Biochemist: Which surface does our 79-residue minibinder cover? The target is an antitoxin Xre/MbcA/ParS-like toxin-binding domain-containing protein from Bacteroidota.

Target sequence: MSAIDIPPKISDSQVINYVRSERLGRKQVRQFKEITRSTDKVISVWFNVSEKTFQNYRSSNGKLSINFKEKLVLLISLYKQGEKVFGSKQAFIDWLEKPNFHFDQKKPVDFFNTISGIRYIEDRLTGMEYGDNG

Starting binder: MSVEEVVKKIRQILAPKFGSPPGELDLSPEKEEKLKKLLKELKRLEKEGSPEEKKAAERRIEFILRVFGEAKQIKEALQ

The two are predicted to dock like this:
Amino acid sequence: MSAIDIPPKISDSQVINYVRSERLGRKQVRQFKEITRSTDKVISVWFNVSEKTFQNYRSSNGKLSINFKEKLVLLISLYKQGEKVFGSKQAFIDWLEKPNFHFDQKKPVDFFNTISGIRYIEDRLTGMEYGDNG
Amino acid sequence: MSVEEVVKKIRQILAPKFGSPPGELDLSPEKEEKLKKLLKELKRLEKEGSPEEKKAAERRIEFILRVFGEAKQIKEALQ
């Protein structure tokens, strides 16, 4: 399977399409891990799965759960937006890991455990890109 | 340089600092000097640009002042 082109700021209908298309498997899980430059332990927390489950998803041909696929698509899309806004993946990663005055000293990455949190961070990135009207 | 390119370059310097405490803008000397020049250019476009450039520059300056306006480097370049 060739690399999947998931756009930044992905719409809900596009997410549904990717989740239903059976195009997401271990290759996309591995690519996501490489994009984040993070550990299996940390990433598994984002997805609300055990570290062993994440490792299995990264290495086996088994089906990914629907909830896992949905968040995977949203996070890949978010990282593409972050790279565009910040000019580099590492700059976005560094920002995700810093306590943030606008988030009551929470790290932006702490919002990754819910779909709503991921969309909230997306809205913040969009605001940085176009101003508060964007 | 186009207003879009100026805005993009400013964003790439400032976006990593989104969420810093009020008044704090910790930049390397190189990035601080680059930011100063870009903000001056943005201000020039607000005053001397085409109608579309003026509107875009004004909107971006308002955003920068709202988010970073307490930082010395921003006040000095835009005021």

Structural biologist: It covers helices and loops around target residues Lys84 to His102 and Arg124 to Asn133; lower numbers here belong to the binder. All structures and binding effects are computed, and none has been checked experimentally.

Biochemist: With the starting binder as the incumbent, will Pro16Ala let it engage the target more strongly?

Structural biologist: No, far less strongly, the prediction says. Pro16, in helix 1, rests against target Phe86, and with alanine no reliable binding mode emerges. The proline ring may supply both packing and local shape.

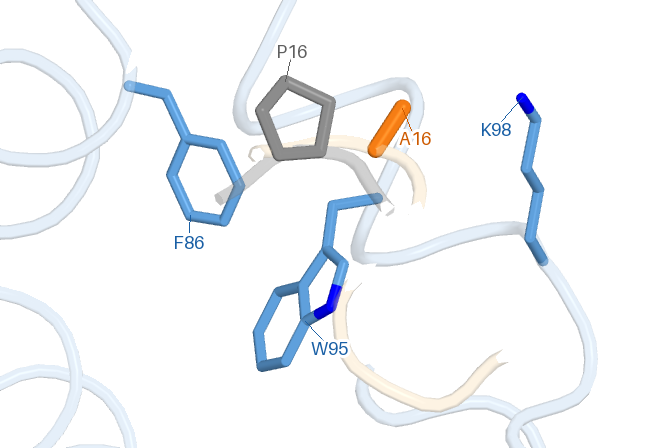
Pro16Ala, with the old side chain gray, the new one orange, and target Phe86, Trp95 and Lys98 blue. Here and below, any dashes link polar atoms that lie close in one sampled model; the text follows the consensus of the predictions, so the two can differ.

Biochemist: If we make Arg11Phe, do we lose affinity?

Structural biologist: Yes, predicted affinity falls. From helix 1, Arg11 lies against target Val85, Met128 and Glu129 and hydrogen-bonds to the Glu129 backbone. Phenylalanine cannot donate that bond, which may explain why the variant's placement is uncertain.

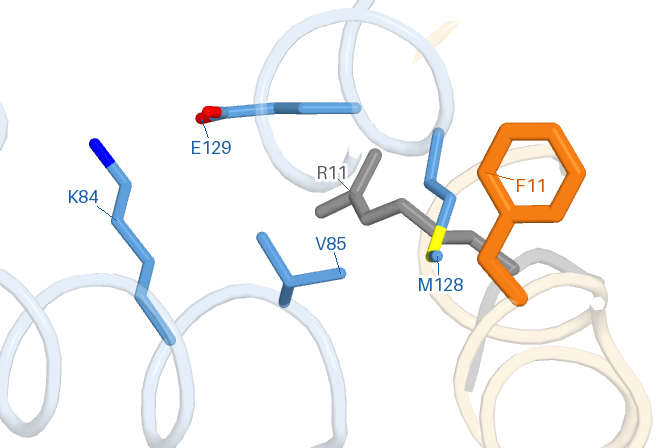
Arg11Phe laid onto the incumbent's pose, near target Val85, Met128 and Glu129.

Biochemist: Is binding worse or better with Arg60Met?

Structural biologist: Worse, as modelled. Arg60, in helix 3, hydrogen-bonds to the target backbone at Met128 and Glu129. Methionine keeps much of the length but lacks the donors, and no dependable complex appears.

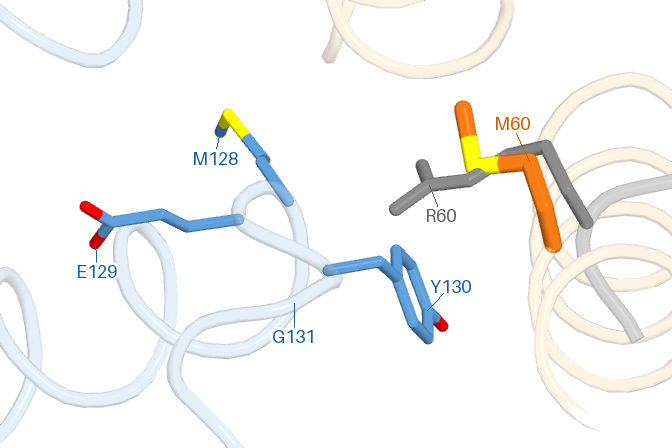
Arg60Met beside target Met128 and Glu129.

Biochemist: Does the Arg60Asp variant bind less or more avidly than the incumbent?

Structural biologist: Far less avidly, by prediction, with no settled orientation. Aspartate is short and negative, probably a poor partner for the backbone oxygens that arginine reaches.

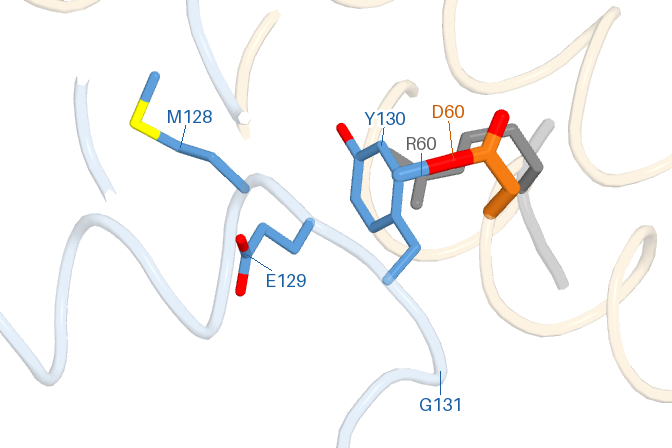
Arg60Asp beside target Met128 through Gly131.

Biochemist: Could Phe63Leu weaken the interaction?

Structural biologist: Yes, it is expected to weaken it greatly. Phe63, in helix 3, lies over target Gly127 and Gly131, whereas the leucine variant cannot be placed reliably. Glycines leave the backbone exposed, and a flat ring plausibly covers it better than a branched chain.

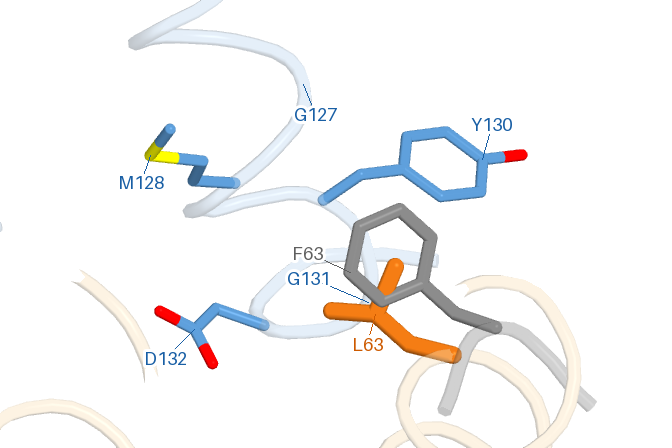
Phe63Leu near target Gly127 and Gly131.

Biochemist: Is Arg11Gln a gain or a loss for binding, in your view?

Structural biologist: Seemingly a loss, and the modelled arrangement is doubtful. Glutamine can donate hydrogen bonds but is shorter and neutral. Taken with the phenylalanine result, this suggests that arginine's reach and charge matter near target Glu129.

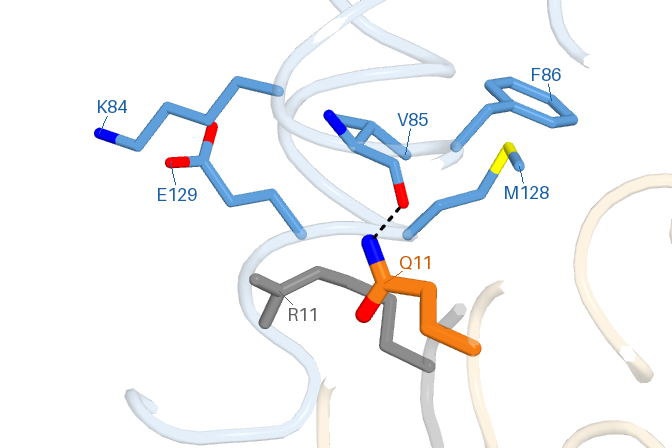
Arg11Gln near target Val85, Met128 and Glu129.

Biochemist: Will Phe18Tyr let the binder engage the target more strongly?

Structural biologist: Yes, more strongly, the prediction says. This loop residue keeps its backbone hydrogen bonds to target Trp95 and Asn100 and its packing against His102 and Met128. Tyrosine adds packing against Trp95 and a hydrogen bond to Arg124, so its hydroxyl seems to suit this site's polar edge. Binder Arg11 also gains a bond to the target's Val85 backbone. This variant becomes the incumbent.

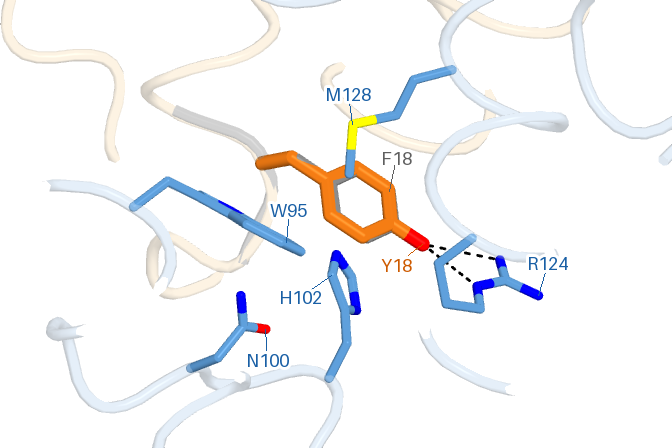
Phe18Tyr among target Trp95, His102, Arg124 and Met128.

Biochemist: If we now make Arg60Phe, do we lose affinity?

Structural biologist: Yes, predicted affinity falls sharply, leaving no convincing complex. Like methionine and aspartate, phenylalanine offers no side-chain donor to the target backbone, which may be their shared problem.

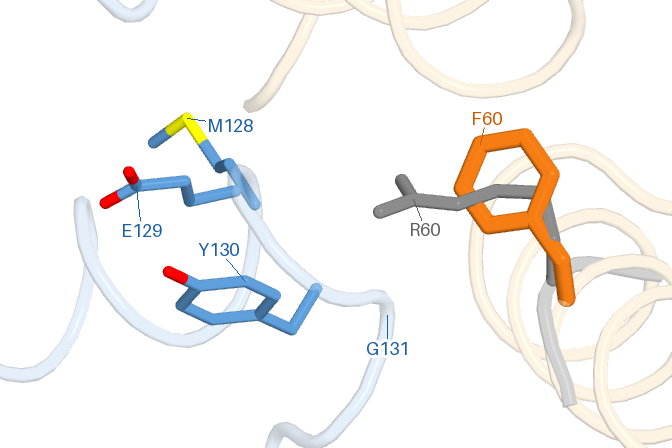
Arg60Phe beside target Met128, Glu129 and Tyr130.

Biochemist: Is binding worse or better with Tyr18Ile?

Structural biologist: Far worse, as modelled, and the binder's position becomes unclear. Isoleucine has no hydroxyl for target Arg124 and probably cannot match the ring's spread across Trp95, His102 and Met128.

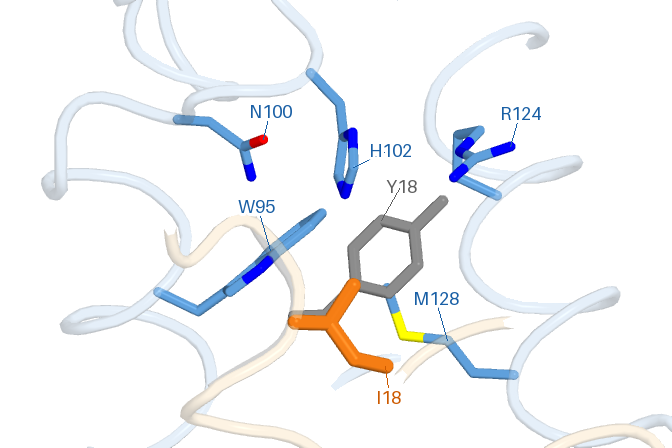
Tyr18Ile among target Trp95, His102, Arg124 and Met128.

Biochemist: Does Pro16Thr bind less or more avidly than the incumbent?

Structural biologist: Far less avidly, by prediction. In the incumbent, Pro16 touches target Phe86, and its backbone hydrogen-bonds to Lys98. Threonine, like alanine, yields no trustworthy fit, again suggesting a need for proline's ring.

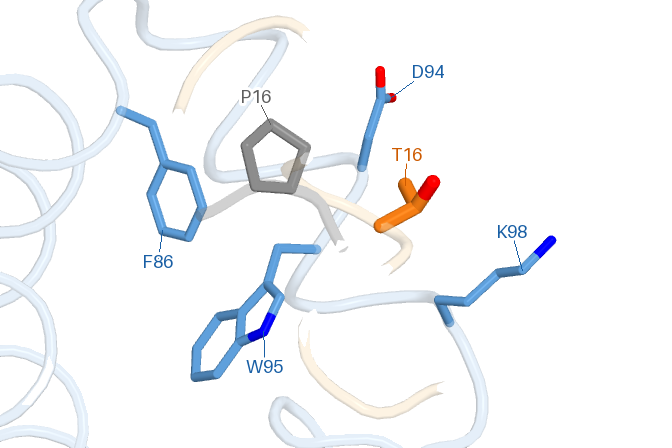
Pro16Thr near target Phe86 and Lys98.

Biochemist: Could Arg59Tyr weaken the interaction?

Structural biologist: Yes, a large weakening is predicted, with no clear binding mode. Arg59, in helix 3, only grazes target Tyr130 and Asn133, so its contacts don't explain the loss.

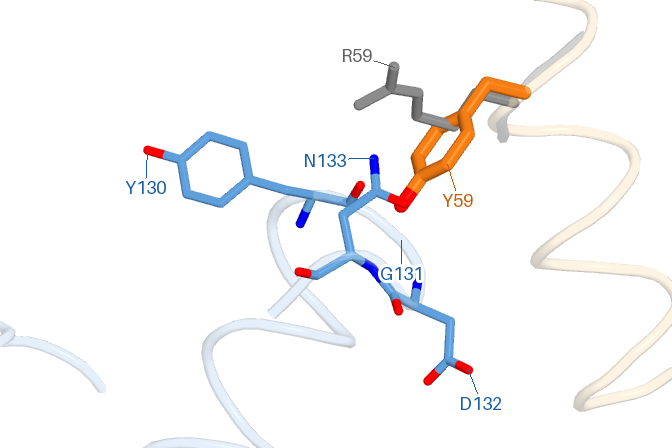
Arg59Tyr laid onto the incumbent's pose, near target Tyr130 and Asn133.

Biochemist: Would you call Arg66Lys a gain or a loss?

Structural biologist: Seemingly neither; it is a computed wash. Arg66, in helix 3, forms a salt bridge with target Asp132, while lysine keeps the charge but makes no lasting contact. That bridge appears dispensable, though the incumbent keeps arginine.

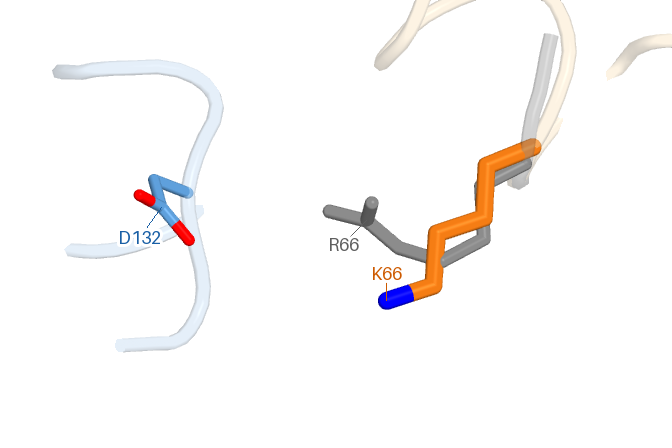
Arg66Lys near target Asp132.

Biochemist: Will Gly19Ser let the binder engage more strongly?

Structural biologist: No, far less strongly, and the model cannot seat it reliably. Gly19 hydrogen-bonds backbone to backbone with target Phe101. A side chain might crowd that approach or disfavor the binder loop's shape.

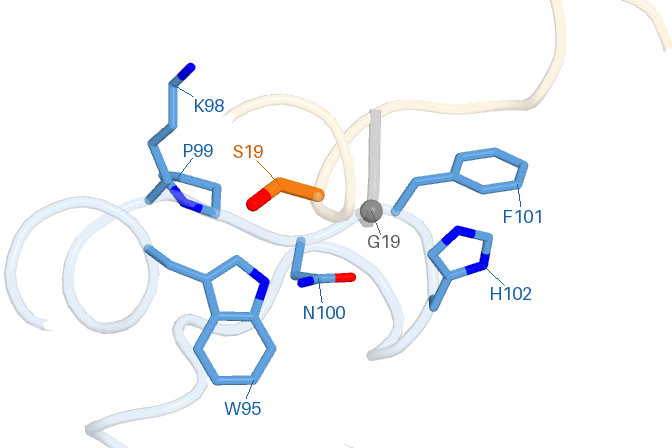
Gly19Ser beside target Asn100, Phe101 and His102.

Biochemist: If we make Arg59Val, do we lose affinity?

Structural biologist: Yes, computed affinity falls steeply, and the placement is doubtful. Arginine's glancing contacts again offer little explanation. Since both tyrosine and valine fare badly, it may support the binder's own structure or charge balance.

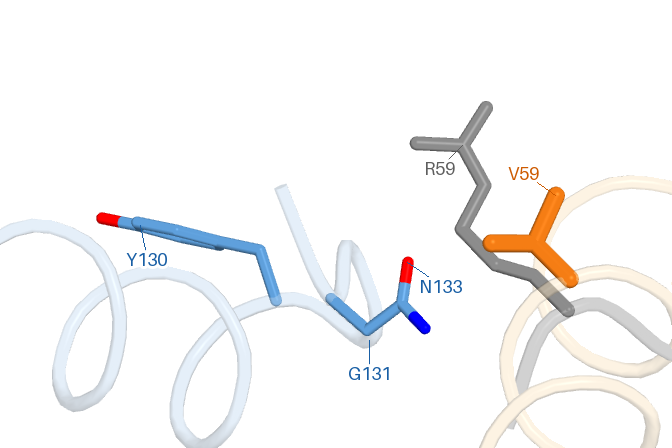
Arg59Val near target Tyr130, Gly131 and Asn133.

Biochemist: Is binding worse or better with Ala15Trp?

Structural biologist: Far worse, by prediction. Ala15, in helix 1, sits against target Phe86. Tryptophan gives no credible arrangement, probably because its bulk overfills a space suited to a methyl group.

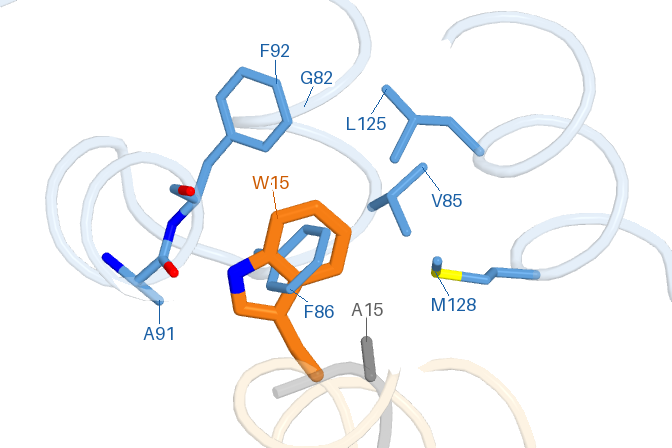
Ala15Trp laid onto the incumbent's pose, near target Val85, Phe86 and Met128.

Biochemist: Does Pro21Leu bind less or more avidly than the incumbent?

Structural biologist: Less avidly, as modelled. Pro21 only brushes target Phe101, and leucine holds no consistent contact. The binder shifts and its Tyr18 loses packing against target Trp95, so proline may help by shaping the loop.

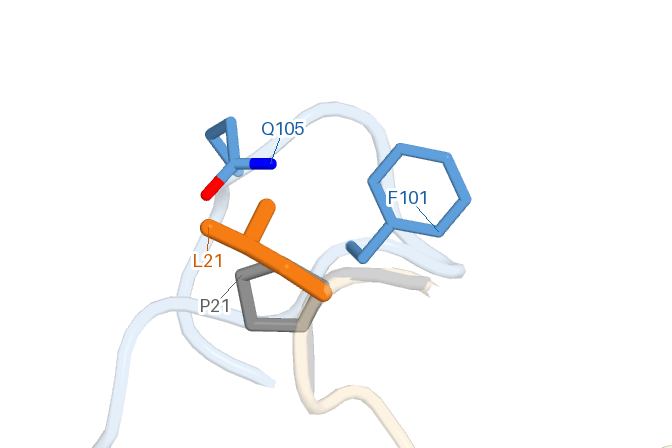
Pro21Leu near target Phe101 and Gln105.

Biochemist: Could Val7Trp weaken the interaction?

Structural biologist: Unlikely; it is predicted to strengthen it greatly. Val7, in helix 1, has no persistent target contact. Tryptophan reaches target Tyr130 and Gly131 and hydrogen-bonds to the Glu129 backbone, so its broad ring and NH donor seem to exploit unused surface. Meanwhile, binder Arg60 trades its bonds to the Met128 and Glu129 backbone for one to the backbone of Tyr130. The swap joins Tyr18 in the incumbent.

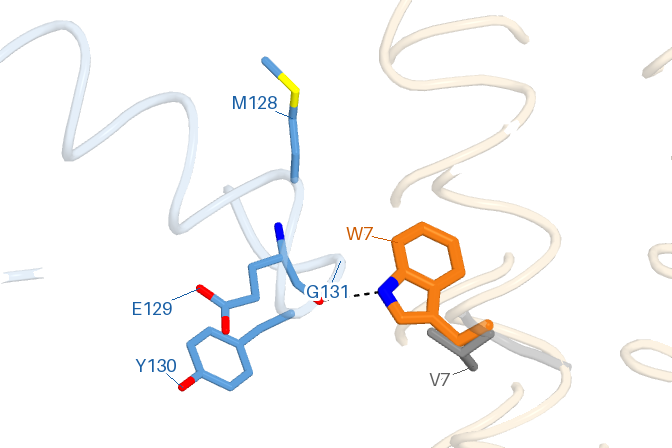
Val7Trp beside target Glu129, Tyr130 and Gly131.

Biochemist: Is Gln12His a gain or a loss, in your view?

Structural biologist: Seemingly a gain in predicted binding. Gln12, in helix 1, touches target Gly87. Histidine keeps that contact and adds Phe86, plausibly because its ring packs well against an aromatic neighbor. This swap is carried forward too.

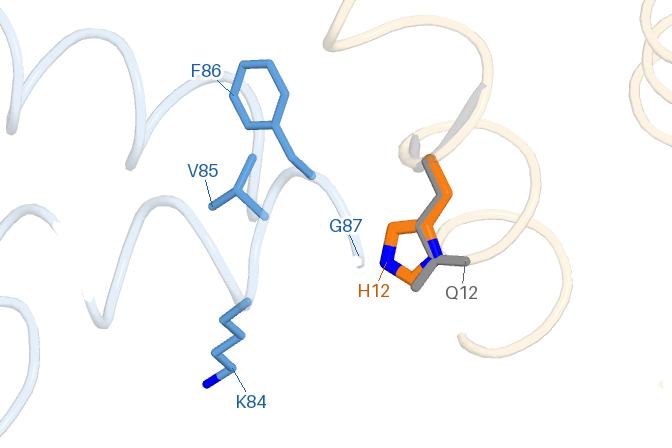
Gln12His beside target Phe86 and Gly87.

Biochemist: Will the reversal, Trp7Val, let the binder engage more strongly?

Structural biologist: No, less strongly, the prediction says. Valine gives up tryptophan's contacts with target Glu129, Tyr130 and Gly131. Binder Arg60 moves its backbone bond from target Tyr130 to Met128, Arg11 loses its bond to Glu129, and Arg66 stops touching Asn133. Tryptophan thus appears to organize nearby contacts as well, and it stays.

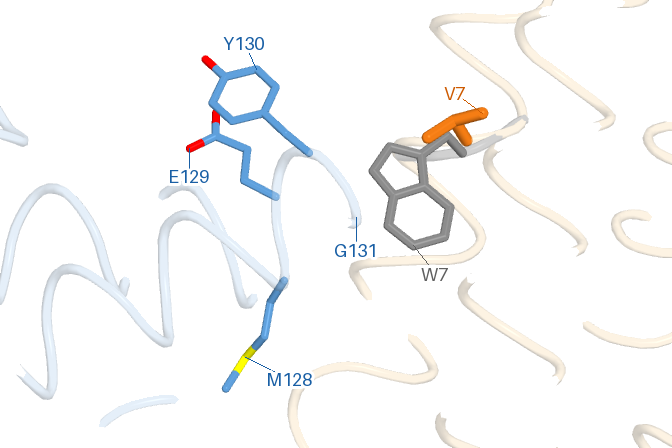
Trp7Val beside target Glu129, Tyr130 and Gly131.

Biochemist: Which design is best overall?

Structural biologist: Val7Trp/Gln12His/Phe18Tyr, which is predicted to bind far better than the start, with a confidently modelled interface.

Its sequence: MSVEEVWKKIRHILAPKYGSPPGELDLSPEKEEKLKKLLKELKRLEKEGSPEEKKAAERRIEFILRVFGEAKQIKEALQ

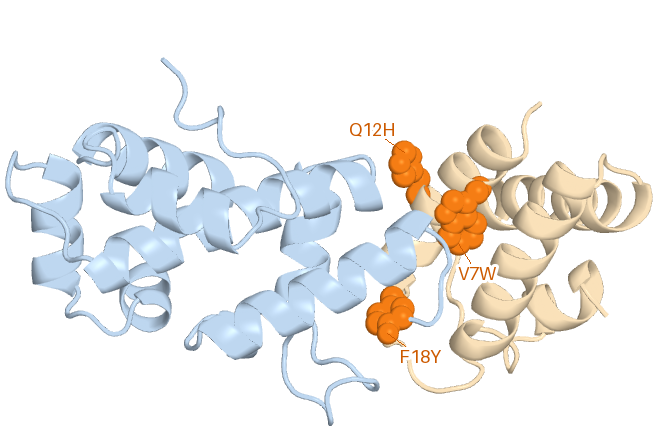
The final complex, with the target pale blue, the binder pale orange, and the Val7Trp/Gln12His/Phe18Tyr side chains as orange spheres.

Biochemist: So what does this target want from a binder?

Structural biologist: The predictions favor hydrogen-bond donors that reach its exposed backbone: Trp7 to target Glu129, Arg11 to Lys84, Val85 and Glu129, and Arg60 to Tyr130. They favor flat rings, Trp7 and Phe63, over the target's Gly127 to Asn133 stretch, and a snug group of His12, small Ala15 and rigid Pro16 around target Phe86.

In the binder's loop, they favor an aromatic residue at 18, preferably tyrosine, although its bond to target Arg124 is absent from the final model. Gly19 and Pro22 meet target Phe101, with Pro21 probably holding the shape.

They argue against removing donors at 11 or 60, shortening Arg11, trading the rings at 7, 18 or 63 for branched chains, enlarging 15 or 19, and replacing Pro16 or Pro21. Position 66 tolerates lysine, whereas Arg59 is best kept despite its faint contacts.